Biochemist: The target is bacterial holo-[acyl-carrier-protein] synthase, which attaches the phosphopantetheine arm to acyl carrier protein. Its sequence is: MIVGMGIDIVEVARVEALWRENPEAFTRRAFTDIEITYCTGRERPAQHLAARFAVKEAALKALGTGWAQGLGLRDVEVLRDEAGKPSLRLLGAAKTRADALGVTATHVSLSHTEHYACATVILEVR

The binder is a nanobody, numbered sequentially along its chain, and starts as: EVQLLESGGGLVQPGGSLRLSCAASGRTFSLYTTGWFRQAPGKGREFVATIGFLGSNTYYGDSVKGRFTISRDNSKNTAYLQMNSLRAEDTAVYYCAAKDGFRPIGVSAEFYEYWGQGTQVTVSS

Backbone model:
Amino acid sequence: MIVGMGIDIVEVARVEALWRENPEAFTRRAFTDIEITYCTGRERPAQHLAARFAVKEAALKALGTGWAQGLGLRDVEVLRDEAGKPSLRLLGAAKTRADALGVTATHVSLSHTEHYACATVILEVR
Amino acid sequence: EVQLLESGGGLVQPGGSLRLSCAASGRTFSLYTTGWFRQAPGKGREFVATIGFLGSNTYYGDSVKGRFTISRDNSKNTAYLQMNSLRAEDTAVYYCAAKDGFRPIGVSAEFYEYWGQGTQVTVSS
């Protein structure tokens, strides 16, 4: 049973501008060390950062926390499985919310062009 | 720390338009969520609109949806509220507010840390 669904679209140029302006503050406030290491090791880091930002926003929307739950972007961590497919790990308040919803499975898909990144997240009770 | 200064308020006829500006001073405006709230005499502050620091995540109160547009220009440290199809019910003091952009976008005034002094908007024939 699907208990949550979210989508988000992010402009790569806006992420790149924020990163360029505040490289350490932006990345440390929005991303985990695992995510930073992966994204900054790619040829086009801004695209990968934007894609993960979109995943985080989509996940927060899927949790239905709305406007007032005090979640942070670092509470959603984007990982890769052995095949290189994106997956999610929920931490802190995001995990607490997901547990309250009975979530037992998460699904994520992301894509990007030179200019945009988008992501969808589905939360499931099995 | 962020200091916020609203401008663009004034008197307008019903059906008219106004554009409010919120100029931010201090560094790192680009890392804050910015919102607009309004307060009519004898009422509490009402959520009007909010925009995340990347500029793509926007939310509007039900009473202004479709008529008002929030936007931001981080290169100018400024947020804007374009108000179209104004009604008498839109008469209020409009406040710009800001909060940590790395927390989820909130519509409750209690989540906003920084506030401007307000600008008066009066819609009257």
């Amino acid at each position: 049973m699907i208990v949550g669904m979210g989508i988000d679209i992010v402009e790569v140029a806006r992420v790149e501008a924020l990163w360029r302006e505040n490289p350490e503050a932006f990345t440390r406030r929005a991303f985990t060390d695992i995510e930073i290491t992966y994204c900054t090791g790619r040829e086009r880091p801004a695209q990968h950062l934007a894609a993960r930002f979109a995943v985080k926003e989509a996940a927060l929307k899927a949790l239905g926390t709305g406007w007032a739950q005090g979640l942070g972007l670092r509470d959603v961590e984007v990982l890769r499985d052995e095949a290189g497919k994106p997956s999610l790990r929920l931490l802190g308040a995001a995990k607490t919310r997901a547990d309250a919803l009975g979530v037992t499975a998460t699904h994520v898909s992301l894509s990007h062009t030179e200019h945009y990144a988008c992501a969808t997240v589905i939360l499931e009770v099995r | 720390e962020v200091q916020l200064l609203e401008s663009g308020g004034g008197l307008v006829q019903p059906g008219g338009s106004l554009r409010l500006s919120c100029a931010a001073s201090g560094r790192t405006f680009s890392l804050y969520t910015t919102g607009w709230f309004r307060q009519a005499p004898g009422k509490g502050r009402e959520f009007v609109a909010t925009i995340g620091f990347l500029g793509s995540n926007t939310y509007y109160g039900d009473s202004v949806k479709g008529r008002f547009t929030i936007s931001r220009d981080n290169s100018k440290n400024t947020a804007y509220l374009q108000m179209n199809s104004l009604r008498a019910e839109d008469t209020a003091v409009y406040y710009c507010a800001a909060k940590d952009g790395f927390r989820p976008i909130g519509v409750s005034a209690e989540f906003y840390e920084y506030w401007g002094q307000g600008t008066q908007v009066t819609v009257s024939s």

Where does it sit?

Structural biologist: On a mostly helical surface bordered by a strand and loops, where hydrophobic residues such as the target's Leu18 and Phe53 lie among charged ones such as Arg14 and Arg29. Every structure and outcome here is a computed prediction, untested by experiment.

Biochemist: The first step puts methionine in place of the binder's Phe53, in CDR2. What happens?

Structural biologist: The phenylalanine rests against the target's Leu18 and Phe53. With methionine, predicted binding is stronger, and this becomes the baseline, the design to beat. Met53 keeps both partners, while the binder's Leu54 gains contact with the target's Val10. A flexible chain probably fits this hydrophobic patch more easily than a rigid ring.

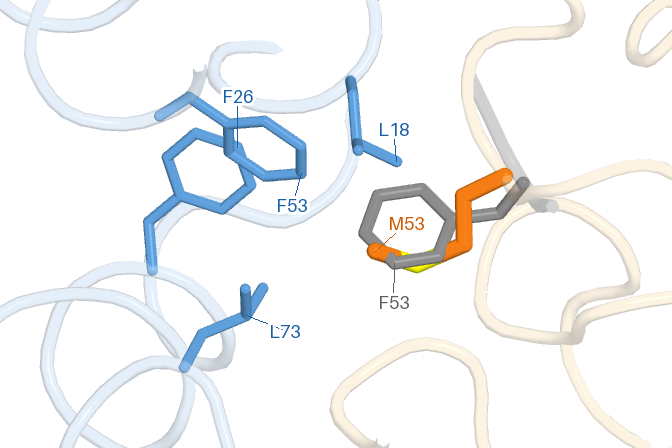
Methionine in place of binder Phe53, with the old side chain gray, the new one orange, and target Leu18, Phe26, Phe53 and Leu73 blue. The close-ups each come from a single predicted structure, whose polar contacts are dashed; the discussion ignores those that don't recur across predictions.

Biochemist: What about leucine in place of Ile105, in CDR3?

Structural biologist: The isoleucine has no consistent partner on the target. The modelled interaction is essentially unchanged, so the baseline stays. Leucine only grazes the target's Trp67, suggesting that this position is peripheral.

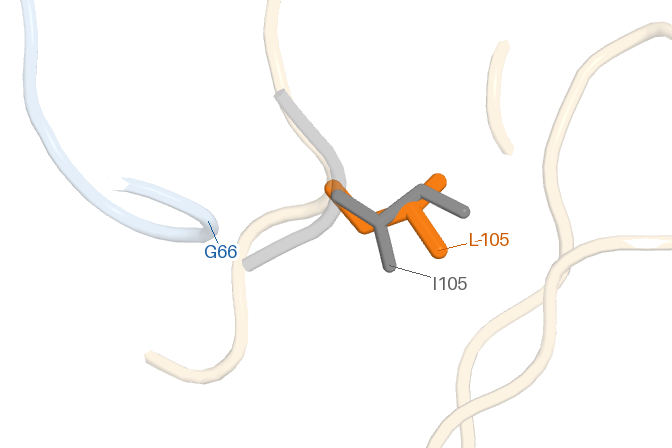
Leucine in place of binder Ile105, shown with target Gly66.

Biochemist: And leucine in place of Ser56, in CDR2?

Structural biologist: The serine brushes the target's Ile9 and Val10. Predicted binding stays about level, and serine remains. Leucine does lie against Val10, but extra hydrophobic contact alone apparently buys little beside this strand.

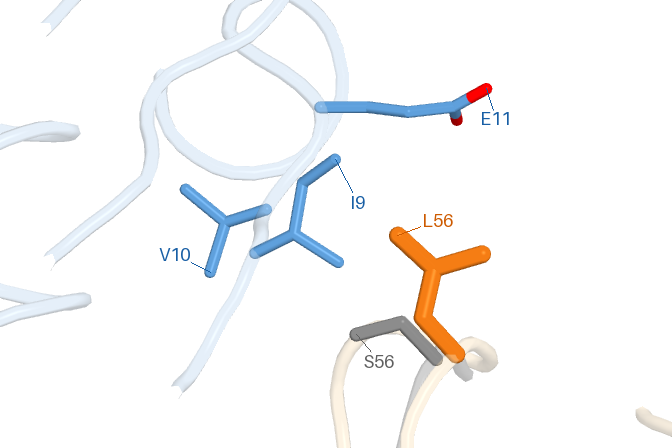
Leucine in place of binder Ser56, shown with target Ile9, Val10 and Glu11.

Biochemist: In CDR1, how does valine in place of Leu31 fare?

Structural biologist: In the baseline, the leucine leans on the target's Asn22. The modelled interaction gets weaker, so leucine stays. Valine still reaches Asn22 and some contacts appear elsewhere, but the binder's Phe102 loses its backbone hydrogen bond to the target's Leu73. The shorter side chain may seat the loops less well.

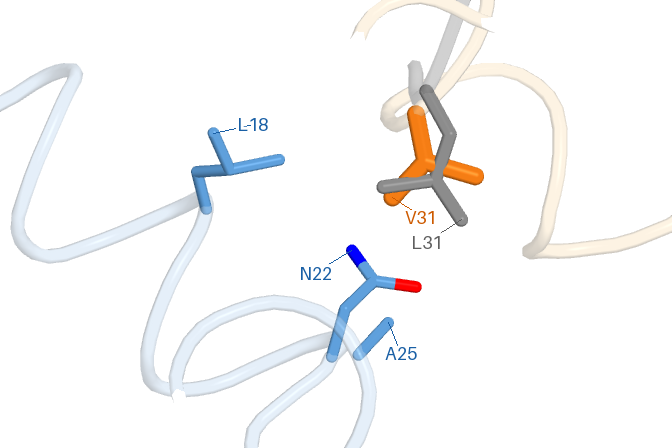
Valine in place of binder Leu31, shown with target Leu18, Asn22 and Ala25.

Biochemist: Suppose tyrosine goes in place of Leu54, in CDR2.

Structural biologist: That leucine touches the target's Val10, Arg14, Val15, Leu18 and Phe53, and its backbone hydrogen-bonds to Arg14. Predicted binding is much weaker, and the mutation is dropped. Tyrosine adds a hydrogen bond to the backbone of the target's Glu11 but loses Val15 and Leu18, and the binder's Met53 also comes off Leu18. The ring is probably too bulky for the space.

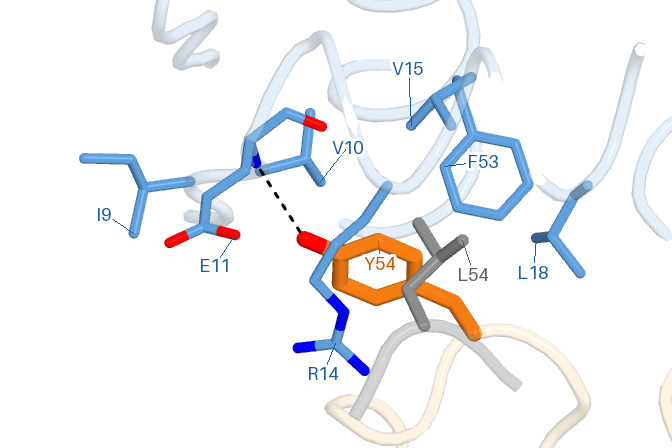
Tyrosine in place of binder Leu54, shown with target Val10, Glu11, Arg14, Val15, Leu18 and Phe53.

Biochemist: What does isoleucine do in place of Phe102, in CDR3?

Structural biologist: The ring lies across the target's Ala25, Arg29 and Ala30, while the backbone hydrogen-bonds to that of Leu73. This mutation weakens the modelled interaction and is not kept. Isoleucine preserves the hydrogen bond and touches Arg29 and Leu73, but leaves both alanines. A broad, flat ring seems to cover this helix better.

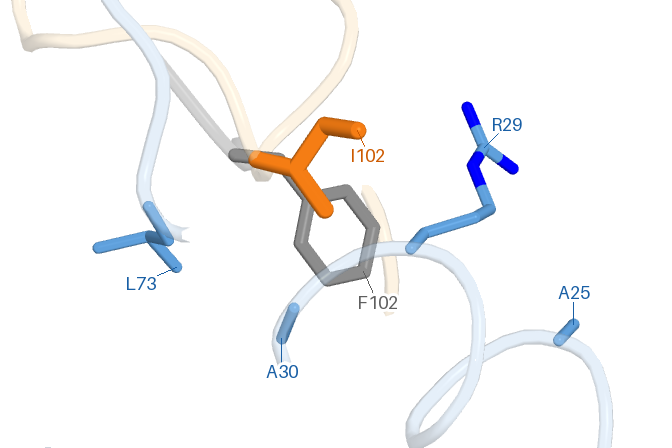
Isoleucine in place of binder Phe102, shown with target Ala25, Arg29, Ala30 and Leu73.

Biochemist: Back in CDR1, what about asparagine in place of Leu31?

Structural biologist: Leucine's partner is still the target's Asn22. Predicted binding is weaker, so the baseline holds. Asparagine gives up that contact and only skims the target's Leu18, and a hydrogen bond gained between the binder's Ser30 and the target's Glu21 does not compensate. Since asparagine is close to leucine in size, nonpolar character likely matters as well as reach.

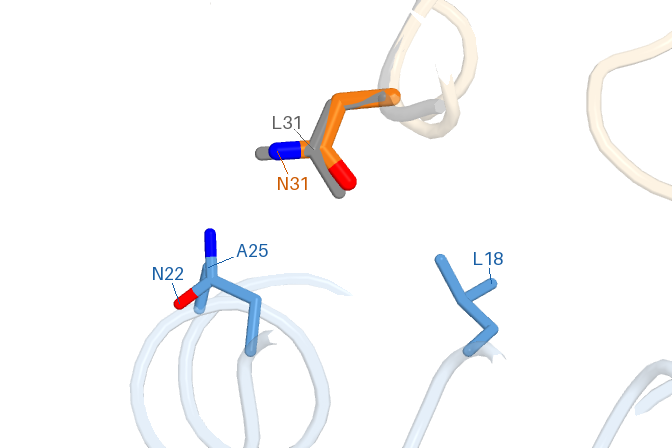
Asparagine in place of binder Leu31, shown with target Leu18, Asn22 and Ala25.

Biochemist: The next step is glutamate in place of Asp100, in CDR3.

Structural biologist: The aspartate forms a salt bridge with the target's Arg29. With glutamate the modelled interaction gets weaker, and aspartate is retained. The bridge survives, so the contacts do not explain the loss. Perhaps the longer chain makes it with poorer geometry.

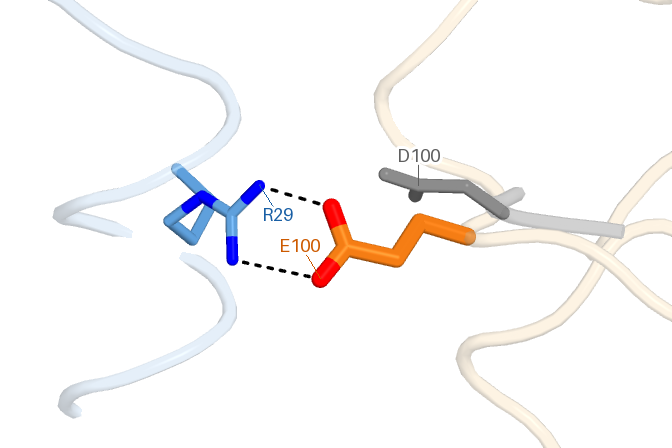
Glutamate in place of binder Asp100, shown with target Arg29.

Biochemist: And threonine in place of Asp100?

Structural biologist: That removes the charge paired with the target's Arg29. Predicted binding is far weaker, and the mutation is discarded. The complex no longer has a reliable predicted arrangement, so new contacts cannot be described. The salt bridge plausibly helps hold the nanobody in position.

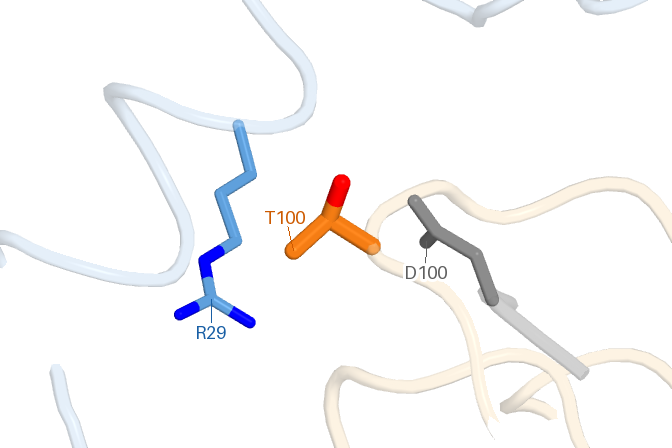
Threonine in place of binder Asp100, shown with target Arg29.

Biochemist: How about alanine in place of Leu54?

Structural biologist: The leucine sits among the target's Val10, Arg14, Val15, Leu18 and Phe53. The modelled interaction gets much stronger, and alanine joins Met53 in the baseline. Its side chain meets only the target's Phe53, while the binder's Phe111 gains contact with the target's Ala68. Taken with tyrosine, this suggests that leucine is crowded despite its many contacts, and that a small residue lets the nanobody settle.

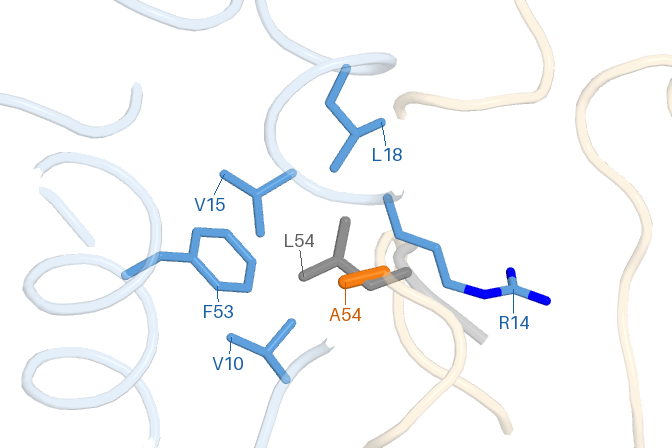
Alanine in place of binder Leu54, shown with target Val10, Arg14, Val15, Leu18 and Phe53.

Biochemist: What happens with glutamate in place of Leu31?

Structural biologist: Here too, leucine rests on the target's Asn22. Predicted binding comes out much weaker, so leucine remains. Glutamate makes only glancing contact with the target's Asn22 and Ala25. The binder also loses hydrogen bonds, from its Ser30 to Asn22 and from its Asn57 to the target's Asp8. A charge is probably costly in a spot that suits a nonpolar group, especially near the target's Glu21.

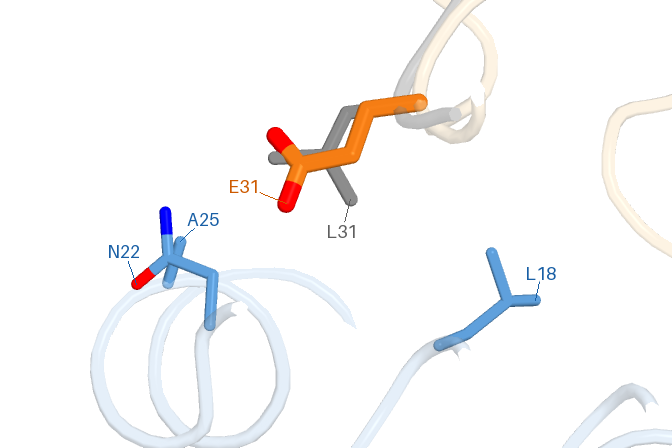
Glutamate in place of binder Leu31, shown with target Leu18, Asn22 and Ala25.

Biochemist: And glycine in place of Ala54?

Structural biologist: The alanine's methyl group sits against the target's Phe53. Without it the modelled interaction gets weaker, so alanine stays. Glycine is only loosely in touch with the target's Val10, Arg14, Leu18 and Phe53, and the binder's Phe111 leaves the target's Ala68. A methyl seems to fill the space without crowding it, and glycine may also loosen the loop.

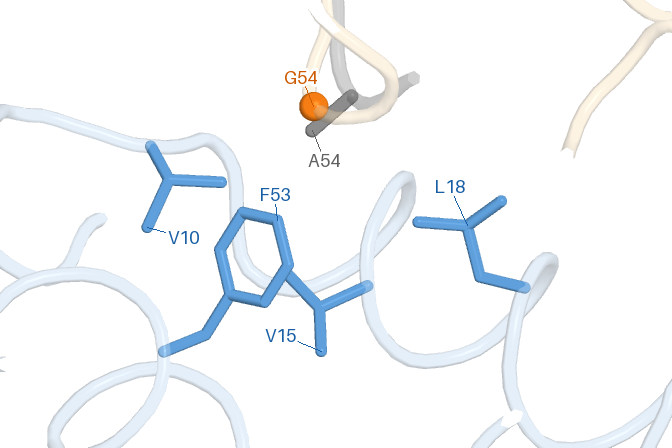
Glycine in place of binder Ala54, shown with target Val10, Val15, Leu18 and Phe53.

Biochemist: What does asparagine do in place of Ser56?

Structural biologist: In this baseline, the serine hydrogen-bonds to the backbone of the target's Ile9. Predicted binding is stronger, and the mutation is carried forward. Asparagine keeps that bond, adds another to the target's Asp8 and lies against Val10. Leucine also reached Val10, without benefit on an earlier baseline, so the amide's hydrogen bonding is the likelier source of the gain.

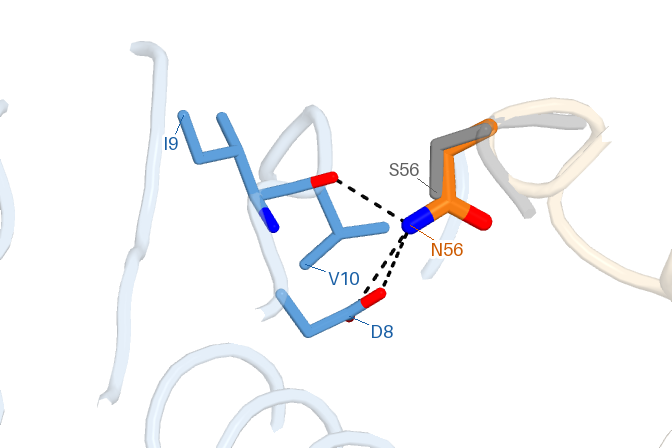
Asparagine in place of binder Ser56, shown with target Asp8, Ile9 and Val10.

Biochemist: In CDR3, what about leucine in place of Phe111?

Structural biologist: The phenylalanine now just grazes the target's Trp67. There is no real change in the modelled interaction, and the baseline stands. Leucine finds no lasting contact with the target, so the ring presumably contributes little.

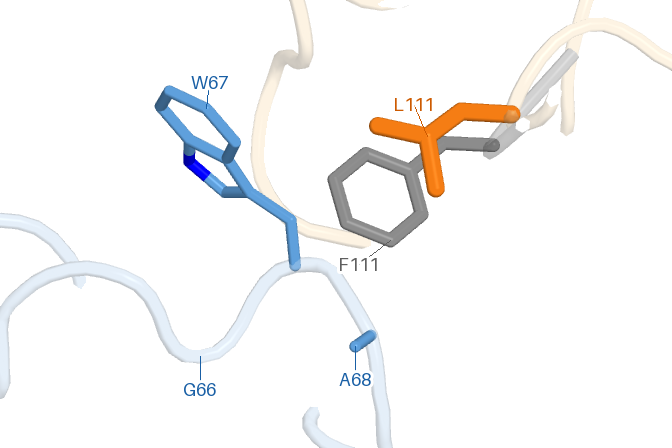
Leucine in place of binder Phe111, shown with target Gly66, Trp67 and Ala68.

Biochemist: How does glutamate in place of Asp100 fare on the current baseline?

Structural biologist: The aspartate is still paired with the target's Arg29. Once again predicted binding is weaker, and aspartate is kept. Glutamate forms the salt bridge as before, so the same result on a different baseline suggests that length matters along with charge.

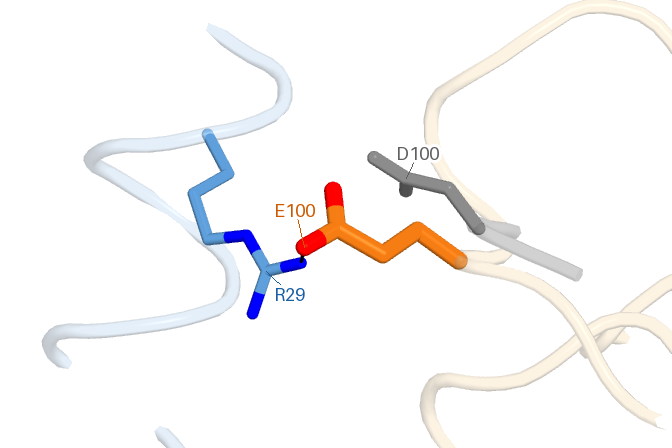
Glutamate in place of binder Asp100, shown with target Arg29.

Biochemist: Which design comes out best overall?

Structural biologist: The one with Met53, Ala54 and Asn56, all in CDR2. Its predicted binding is far stronger than the starting design's, and its interface is modelled with confidence. Its sequence is: EVQLLESGGGLVQPGGSLRLSCAASGRTFSLYTTGWFRQAPGKGREFVATIGMAGNNTYYGDSVKGRFTISRDNSKNTAYLQMNSLRAEDTAVYYCAAKDGFRPIGVSAEFYEYWGQGTQVTVSS

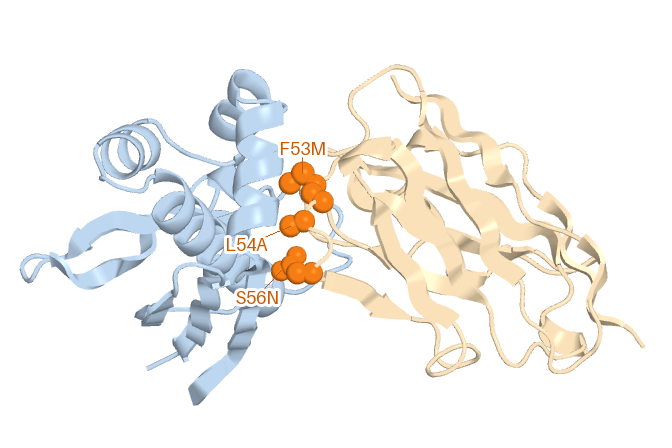
The whole final complex, with the target pale blue, the binder pale orange and the side chains that differ from the start as orange spheres.

Biochemist: So what does this target want from a binder?

Structural biologist: In CDR2, the predictions favor a flexible hydrophobic residue at position 53, against the target's Leu18 and Phe53, with alanine beside it at 54. At 56 they favor an amide that hydrogen-bonds to the target's strand at Asp8 and Ile9. In CDR1, they prefer leucine at 31, against the target's Asn22. In CDR3, they favor aspartate at 100 for the target's Arg29, and an aromatic ring at 102 over the target's Phe26, Arg29 and Ala30.

The binder's Thr28, Ser30, Asn57, Arg103 and Pro104 also make contact, but are not varied here, and the swaps at 105 and 111 make little difference. The predictions argue against bulk or glycine at 54, a shorter, polar or acidic residue at 31, removing the ring at 102, and lengthening or, above all, losing the acid at 100.